Biochemist: The target is the translesion error-prone DNA polymerase V autoproteolytic subunit from Psychroserpens: MSLKFLTPKNALEFYTPDTSDPLEVALAQTGISAGLPSPVNDYAESKISLDKTLVRNKDTTFYAKVSGQSMIGAGLDDGDLLVVDKSISPQNKQIAVCFLDGEFTVKRLKVTSEGVYLQPENPIYDPILVAESNNFQIWGIVTHVIKRM

The starting minibinder is: SEDQLYNLMLFLYKYGFKRAYRLVRDLVDKLEDVEDEVVLEIYINRKKRKVKITGYMGDKEVERKKESKDYEEFVEDLEEILEEIIEEIVANQ

A model of the two together, with the target as the first chain:
């Protein structure tokens, strides 16, 4: 008789940035209105490399693809791409990629006098209090999300 | 402040100071009952393995500092001096 697991692991897909051949793309010099339409803005060419803008240090930065719905209240949806930096010192209330008992997950860090909670941003998911018996690591801090519209 | 202690807890956990994490967690709980303000000034340099901790409560001030030979010793030294300062600051209440 074998025991069947009730839920599969929540697998994040990890990628390392390649910044060796940066692509420069035009950046609008002035803001673009998201509200009412505005007159045509004067537009001088400036260029940006997203690799260099998003990746402060390639040795400590990776991308992670979101799987699941536990963070939708924080604007992280299934299939979104996260920029994650392992070198950032964690702070309370940051969104982090964490390792907990063989699974990677993305949650908000919530610290109390009881300890560290892994707080989902979706009310149908329960917070997880990290216990002494858990194999827990704060893998990296989420600095950006890239959403495909 | 409480937020700073929470951030210290996360730092200590991430970098492998698990006993120090527990000491600070327990301190946060104890501070809910203490009338005097407790202040910890903590300076940690992991690369140079240097730590300085100064604790204040009322007129009392206690300071410990250490530079350690390697990282394993640094973990032990940091945790020991943090424990000593917390005991001296809080135990007199």
């Amino acid at each position: 008789m074998s025991l069947k697991f009730l839920t599969p692991k929540n697998a994040l897909e990890f990628y390392t940035p390649d910044t060796s051949d940066p692509l420069e793309v035009a950046l609008a010099q002035t803001g673009i209105s998201a509200g009412l339409p505005s007159p045509v803005n004067d537009y001088a060419e400036s260029k940006i490399s997203l690799d260099k803008t998003l990746v402060r240090n390639k040795d400590t930065t990776f991308y992670a693809k979101v799987s699941g719905q536990s963070m939708i209240g924080a604007g992280l949806d299934d299939g979104d791409l996260l920029v994650v930096d392992k070198s950032i010192s964690p702070q309370n209330k940051q969104i982090a990629v964490c390792f907990l008992d063989g699974e990677f997950t993305v949650k908000r860090l919530k610290v109390t006098s009881e300890g560290v909670y892994l707080q989902p941003e979706n009310p149908i998911y329960d917070p997880i209090l990290v216990a002494e018996s858990n194999n827990f690591q704060i893998w990296g801090i989420v600095t950006h999300v890239i959403k495909r519209m | 402040s409480e937020d700073q202690l929470y951030n210290l807890m996360l730092f200590l956990y991430k970098y492998g100071f698990k006993r120090a994490y527990r000491l600070v967690r327990d301190l946060v709980d104890k501070l809910e009952d203490v009338e005097d303000e407790v202040v910890l000034e903590i300076y940690i340099n992991r690369k140079k393995r240097k730590v300085k901790i100064t604790g204040y409560m009322g007129d009392k001030e206690v300071e410990r500092k250490k530079e350690s030979k390697d990282y394993e010793e640094f973990v032990e030294d940091l945790e020991e001096i943090l424990e000593e300062i917390i005991e001296e600051i809080v135990a007199n209440q």

All structures and binding outcomes here are computed predictions, not measurements.

The first round is Y13L/D29K. Binder Y13 rests against target F136, while binder D29 grazes target S113. Does the variant retain, exceed or fall short of the starting design's binding?

Structural biologist: It exceeds it in the prediction and becomes the reference, on which further edits are made. L13 contacts target V116 as well as F136. K29 lies against target S113 and forms a salt bridge with E114, and binder E32 gains a hydrogen bond to S113. Leucine may fit the hydrophobic patch better, and lysine may suit its acidic neighbour, but their contributions can't be separated.

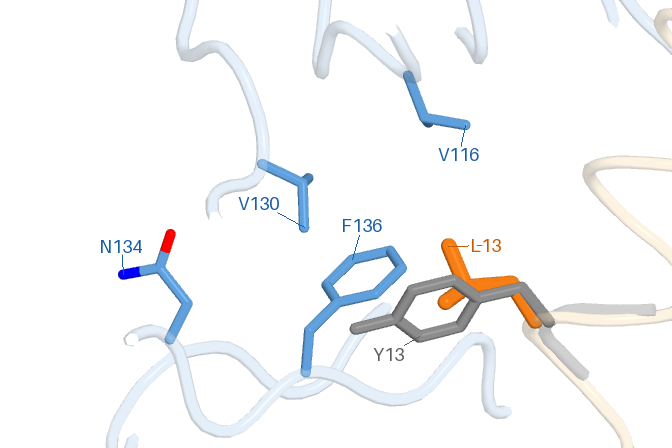
Y13L is shown with the old side chain gray, the new one orange, and target V116, V130, N134 and F136 blue. These views use one predicted model apiece and draw its polar contacts as dashes; some don't hold up in repeat predictions, and the text doesn't count them.

Biochemist: In Y6R/N7A, the original tyrosine touches target N92, V111 and T112, and the asparagine touches Q91 and hydrogen-bonds to the N92 backbone. Say whether this raises binding.

Structural biologist: It doesn't; predicted binding drops sharply. R6 hydrogen-bonds to the target's V111 backbone but loses T112, A7 only skims P90 and Q91, and the binder shifts. The new bond apparently can't compensate for losing both ring and amide.

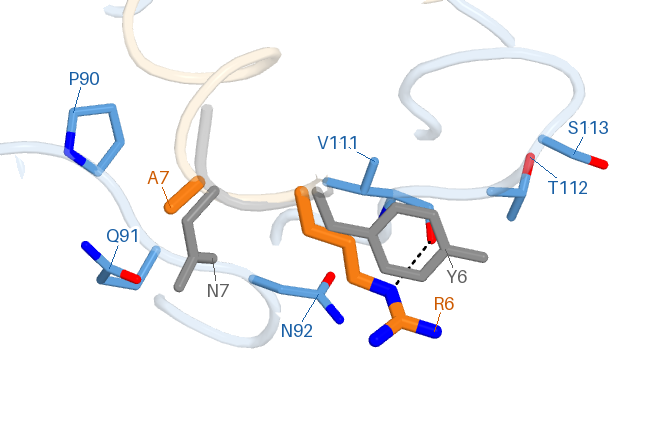
Y6R/N7A is shown with target P90, Q91, N92, V111 and T112.

Biochemist: Binder Y21 lies against target V116 and hydrogen-bonds to its backbone, while binder E32 bonds to target S113. Would Y21H/E32L strengthen the grip?

Structural biologist: No, the modelled grip weakens. Both new residues merely brush their partners, and both hydrogen bonds disappear. Histidine is probably too short, and leucine's side chain cannot hydrogen-bond.

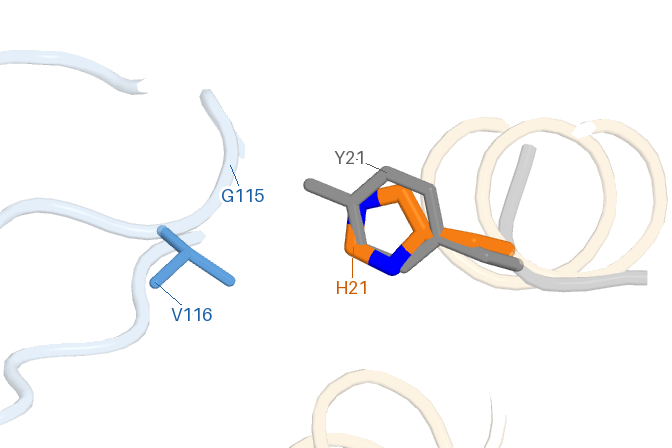
Y21H appears beside target G115 and V116.

Biochemist: Should I expect L13W/Y21R to boost binding? Both original residues contact target V116, and L13 also meets F136.

Structural biologist: No, expect a steep decline. No reliable binding arrangement emerges, so the new contacts are unknown. Tryptophan may crowd the hydrophobic patch, or arginine may bring an unwelcome charge to it.

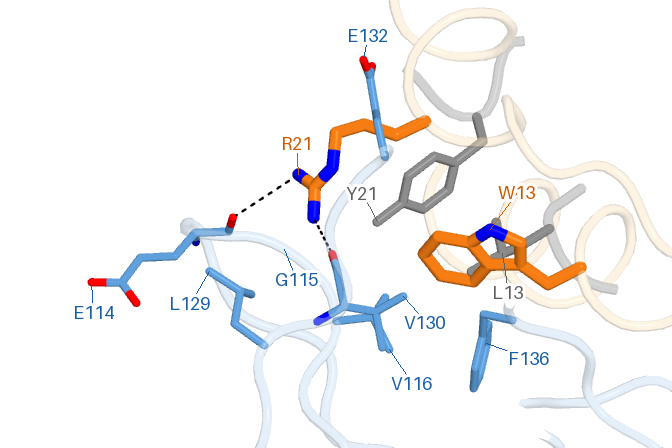
L13W/Y21R is shown with target E114, V116, E132 and F136.

Biochemist: Binder L10 nestles among target P90, Q91, N92, L109, V111, V116 and I138, and binder V28 touches target S113. Is L10V/V28E deleterious?

Structural biologist: Yes, it is predicted to be severely deleterious, and the binder's placement becomes uncertain. The shorter valine may underfill that largely nonpolar pocket, while glutamate adds negative charge near target E114.

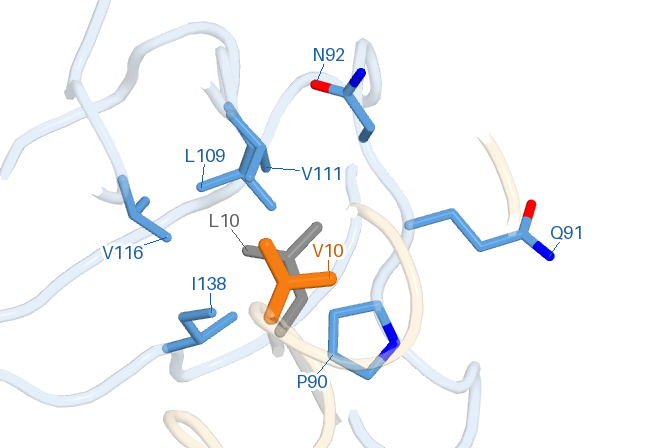
L10V appears among target P90, L109, V111, V116 and I138.

Biochemist: Y6F/L10F changes the tyrosine lying on target N92, V111 and T112, along with that pocket leucine. Does it help, hurt or stay neutral?

Structural biologist: It hurts predicted binding badly, leaving no dependable model of the contacts. Phenylalanine is hydrophobic, but its rigid ring may not fit where leucine does. The missing hydroxyl at binder position 6 could also matter.

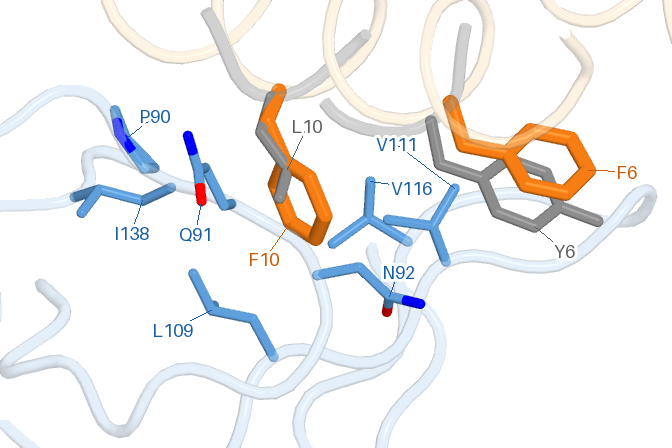
Y6F/L10F is shown with target P90, N92, L109, V111 and V116.

Biochemist: Y6D/Y21F replaces the same tyrosine and the one bonded to the target's V116 backbone. Does it match, exceed or fall short of the reference?

Structural biologist: Its computed binding falls far short. D6 hydrogen-bonds to target N92 and still touches V111, but loses T112. F21 stays against target V116 without the backbone bond. Reduced packing at position 6, the lost hydroxyl at 21, or both could be responsible.

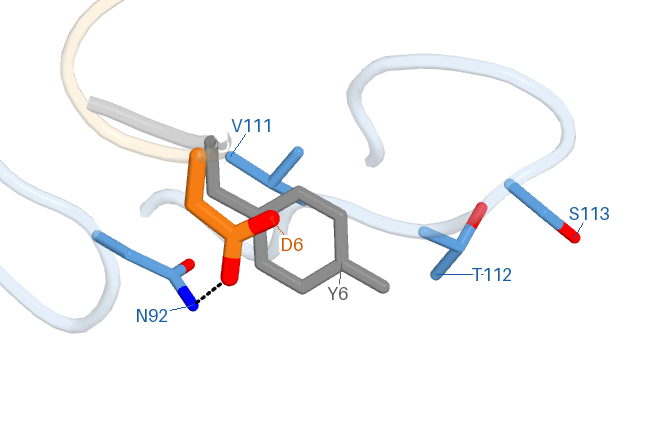
Y6D appears beside target N92, V111, T112 and S113.

Biochemist: Binder L10 fills the pocket, whereas its neighbour F11 only brushes target S89 and P90. Tell me whether L10K/F11N raises binding.

Structural biologist: It doesn't; it greatly lowers predicted binding, and the complex can't be modelled with confidence. Burying lysine's charge among nonpolar side chains is probably costly, though F11N may contribute.

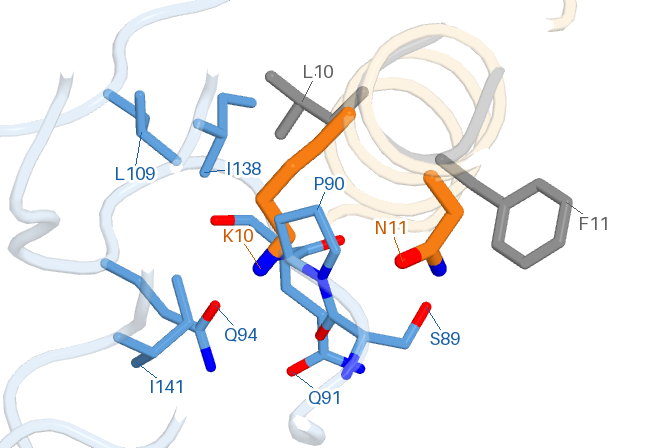
L10K/F11N is overlaid on the reference pose, with target S89, P90, L109 and I138.

Biochemist: Binder L8, in the first helix, and T54, in the second strand, make no consistent target contact. Would L8I/T54V tighten the grip?

Structural biologist: Yes, predicted binding strengthens, and this becomes the reference. Neither new residue steadily touches the target, and packing is lost between binder L10 and target I138, and between binder E32 and target S113. The contacts don't explain the gain. Valine favors strands, so an effect on the binder's own fold is possible.

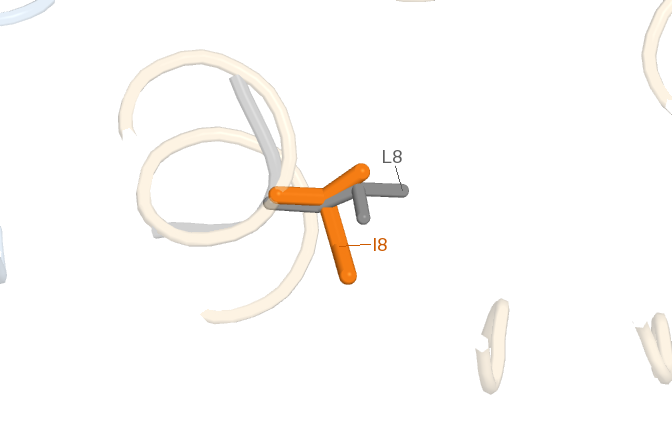
L8I is shown with no target residue close enough to draw.

Biochemist: Should I expect a boost from Y6L/N7A? Binder Y6 still lies across target N92, V111 and T112, and binder N7 holds the N92 backbone.

Structural biologist: No, expect a large decline. L6 keeps target V111 and T112 but loses N92, A7 has no lasting contact, and binder K14 loses a hydrogen bond to the target's I88 backbone. Releasing this target loop probably matters. Both rounds containing N7A also change Y6, so alanine can't be blamed alone.

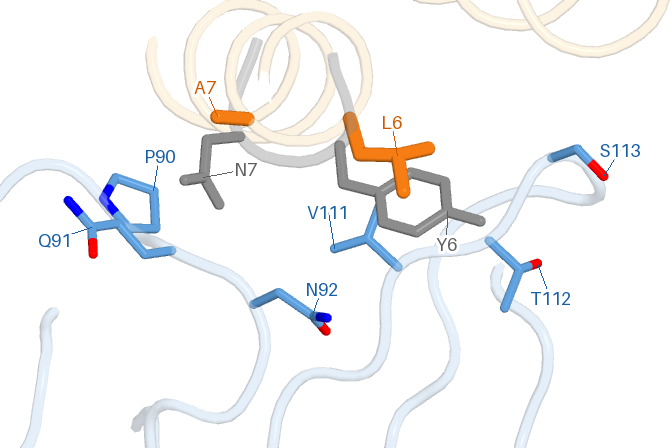
Y6L/N7A is shown with target Q91, N92, V111 and T112.

Biochemist: Binder L10 now contacts target P90, Q91, L109, V111 and V116, and binder R25 leans on target E114. Is L10Y/R25H harmful?

Structural biologist: Yes, very harmful by the prediction, with no trustworthy placement. Tyrosine may be too bulky and polar for the pocket, and histidine gives up most of the positive charge beside target E114.

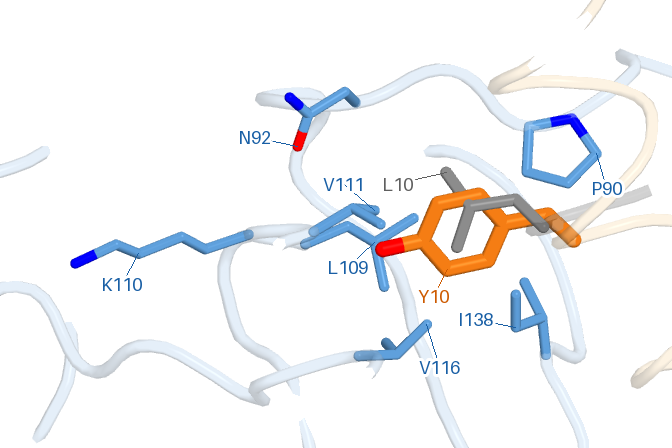
L10Y is overlaid on the reference pose, with target P90, L109, V111 and V116.

Biochemist: Y21I/E32M replaces the residues hydrogen-bonded to the target's V116 backbone and to S113. How do you rate it: helpful, harmful or neutral?

Structural biologist: Harmful, with much weaker computed binding and no settled arrangement. Neither new side chain is suited to making those bonds, a plausible cause shared with Y21H/E32L.

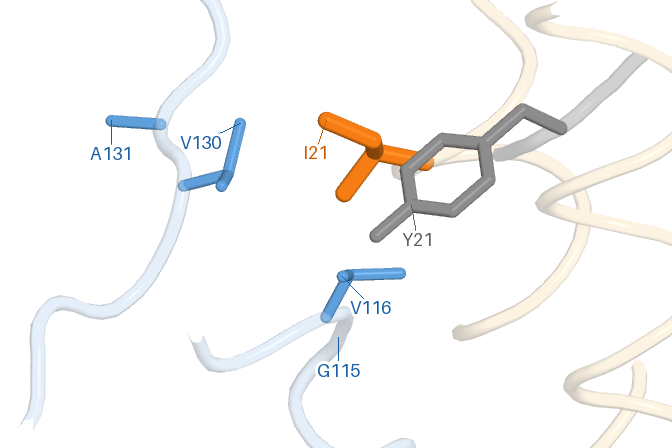
Y21I is overlaid on the reference pose, with target G115, V116, V130 and A131.

Biochemist: L10K/L13A changes the pocket leucine and the leucine against target V116 and F136. Does binding hold, exceed the reference or fall short?

Structural biologist: It is predicted to fall far short, and the new contacts can't be assigned. Lysine again puts charge at a nonpolar site, while alanine probably leaves the adjoining patch uncovered.

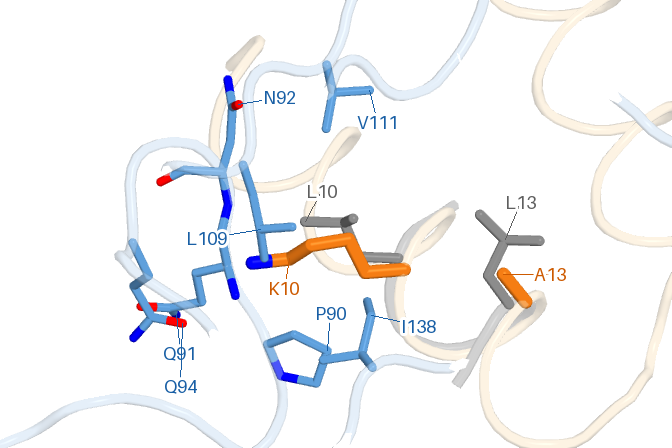
L10K/L13A is overlaid on the reference pose, with target P90, L109, V111 and I138.

Biochemist: Say whether L10E/L13F, replacing those same leucines in the pocket and on the patch, raises binding.

Structural biologist: It doesn't; modelled binding is far lower, with no convincing docking. Negative charge seems no more welcome in the pocket than positive charge, although the larger ring at binder position 13 may also interfere.

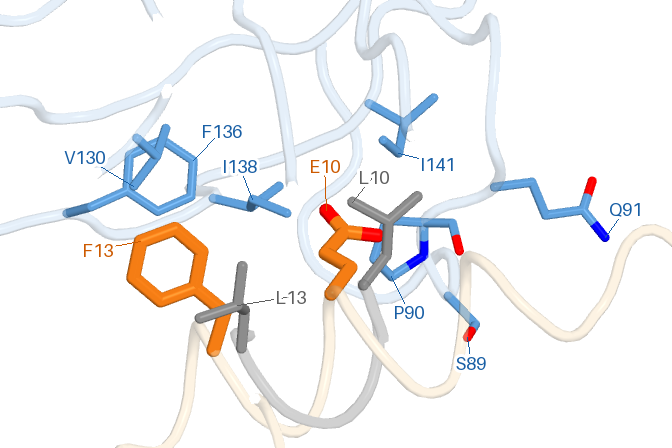
L10E/L13F is overlaid on the reference pose, with target P90, Q91, F136 and I138.

Biochemist: Binder R22 forms a salt bridge with target E132, and binder K29 rests on target S113. Would R22F/K29E strengthen the hold?

Structural biologist: No, the predicted hold weakens. F22 touches target E132 without a salt bridge, E29 scarcely reaches S113, and binder Y6 loses target N92. Binder K18 gains hydrogen bonds to the target backbone at E132 and N134, apparently too little compensation. Both edits remove positive charge near the target's glutamates, which likely reduces attraction.

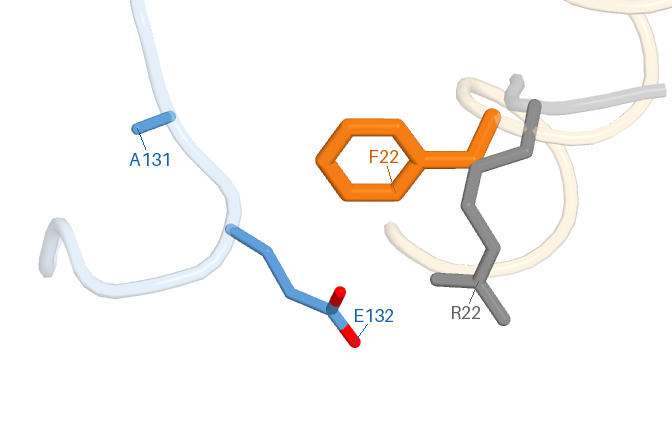
R22F appears beside target A131 and E132.

Biochemist: Binder M9 lies against target V111 and G115, and binder V28 against target S113. Should I expect M9E/V28T to improve binding?

Structural biologist: No, expect a major decline, with the binder's position unresolved. Glutamate probably sits poorly against target V111, where methionine offers a flexible nonpolar surface. Threonine preserves valine's shape but adds polarity, which could also cost something.

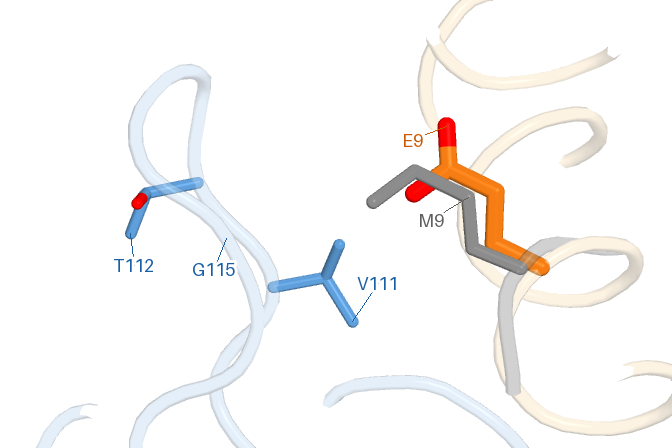
M9E is shown with target V111, T112 and G115.

Biochemist: Binder E2, in the N-terminal loop, and Q4, in the first helix, have no persistent target contact. Is E2L/Q4N deleterious?

Structural biologist: No, it is predicted to be advantageous, and both edits are kept. Neither new residue engages the target steadily. Binder E32 regains its packing against target S113, but the contacts offer little further explanation.

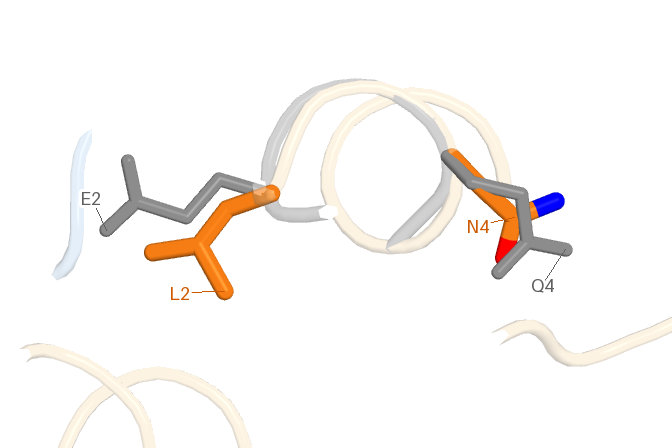
E2L/Q4N is shown with no target residue near enough to draw.

Biochemist: Which design is best overall?

Structural biologist: The one carrying E2L/Q4N/L8I/Y13L/D29K/T54V. Its interface is modelled with confidence, and its predicted binding is far better than the starting design's. Its sequence is: SLDNLYNIMLFLLKYGFKRAYRLVRDLVKKLEDVEDEVVLEIYINRKKRKVKIVGYMGDKEVERKKESKDYEEFVEDLEEILEEIIEEIVANQ

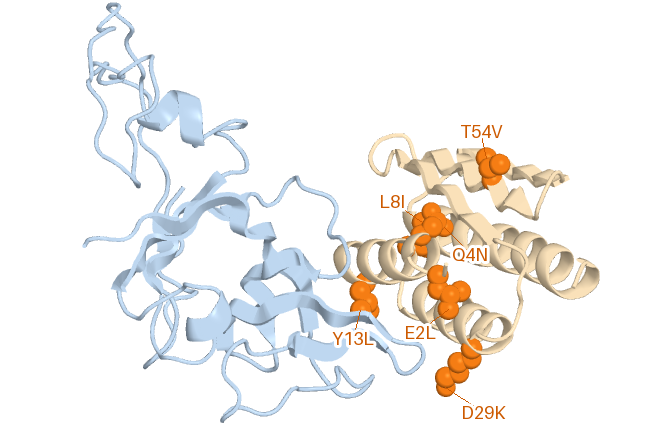
The final complex shows the target in pale blue, the binder in pale orange, and side chains differing from the start as orange spheres.

Biochemist: What does this target want from a binder?

Structural biologist: The predictions favor a hydrophobic centre on the binder's first helix: leucine at 10 in the pocket lined by target P90, L109, V111, V116 and I138, leucine at 13 against V116 and F136, and methionine at 9 against V111. Tyrosine at 6 covers target N92, V111 and T112.

Around that centre, they favor side chains that hydrogen-bond to the target backbone: binder N7 to N92, K14 to K86 and I88, and Y21 to V116. On the second helix, they favor positive residues at 22 and 29, near target E132 and E114, with binder V28 and E32 against target S113.

They disfavor charged, aromatic or smaller residues at binder position 10, charge at 9, replacing either interface tyrosine, and making the second helix more acidic. Edits away from the interface can improve predicted binding too. Because every round pairs its edits, each single-position preference remains an inference.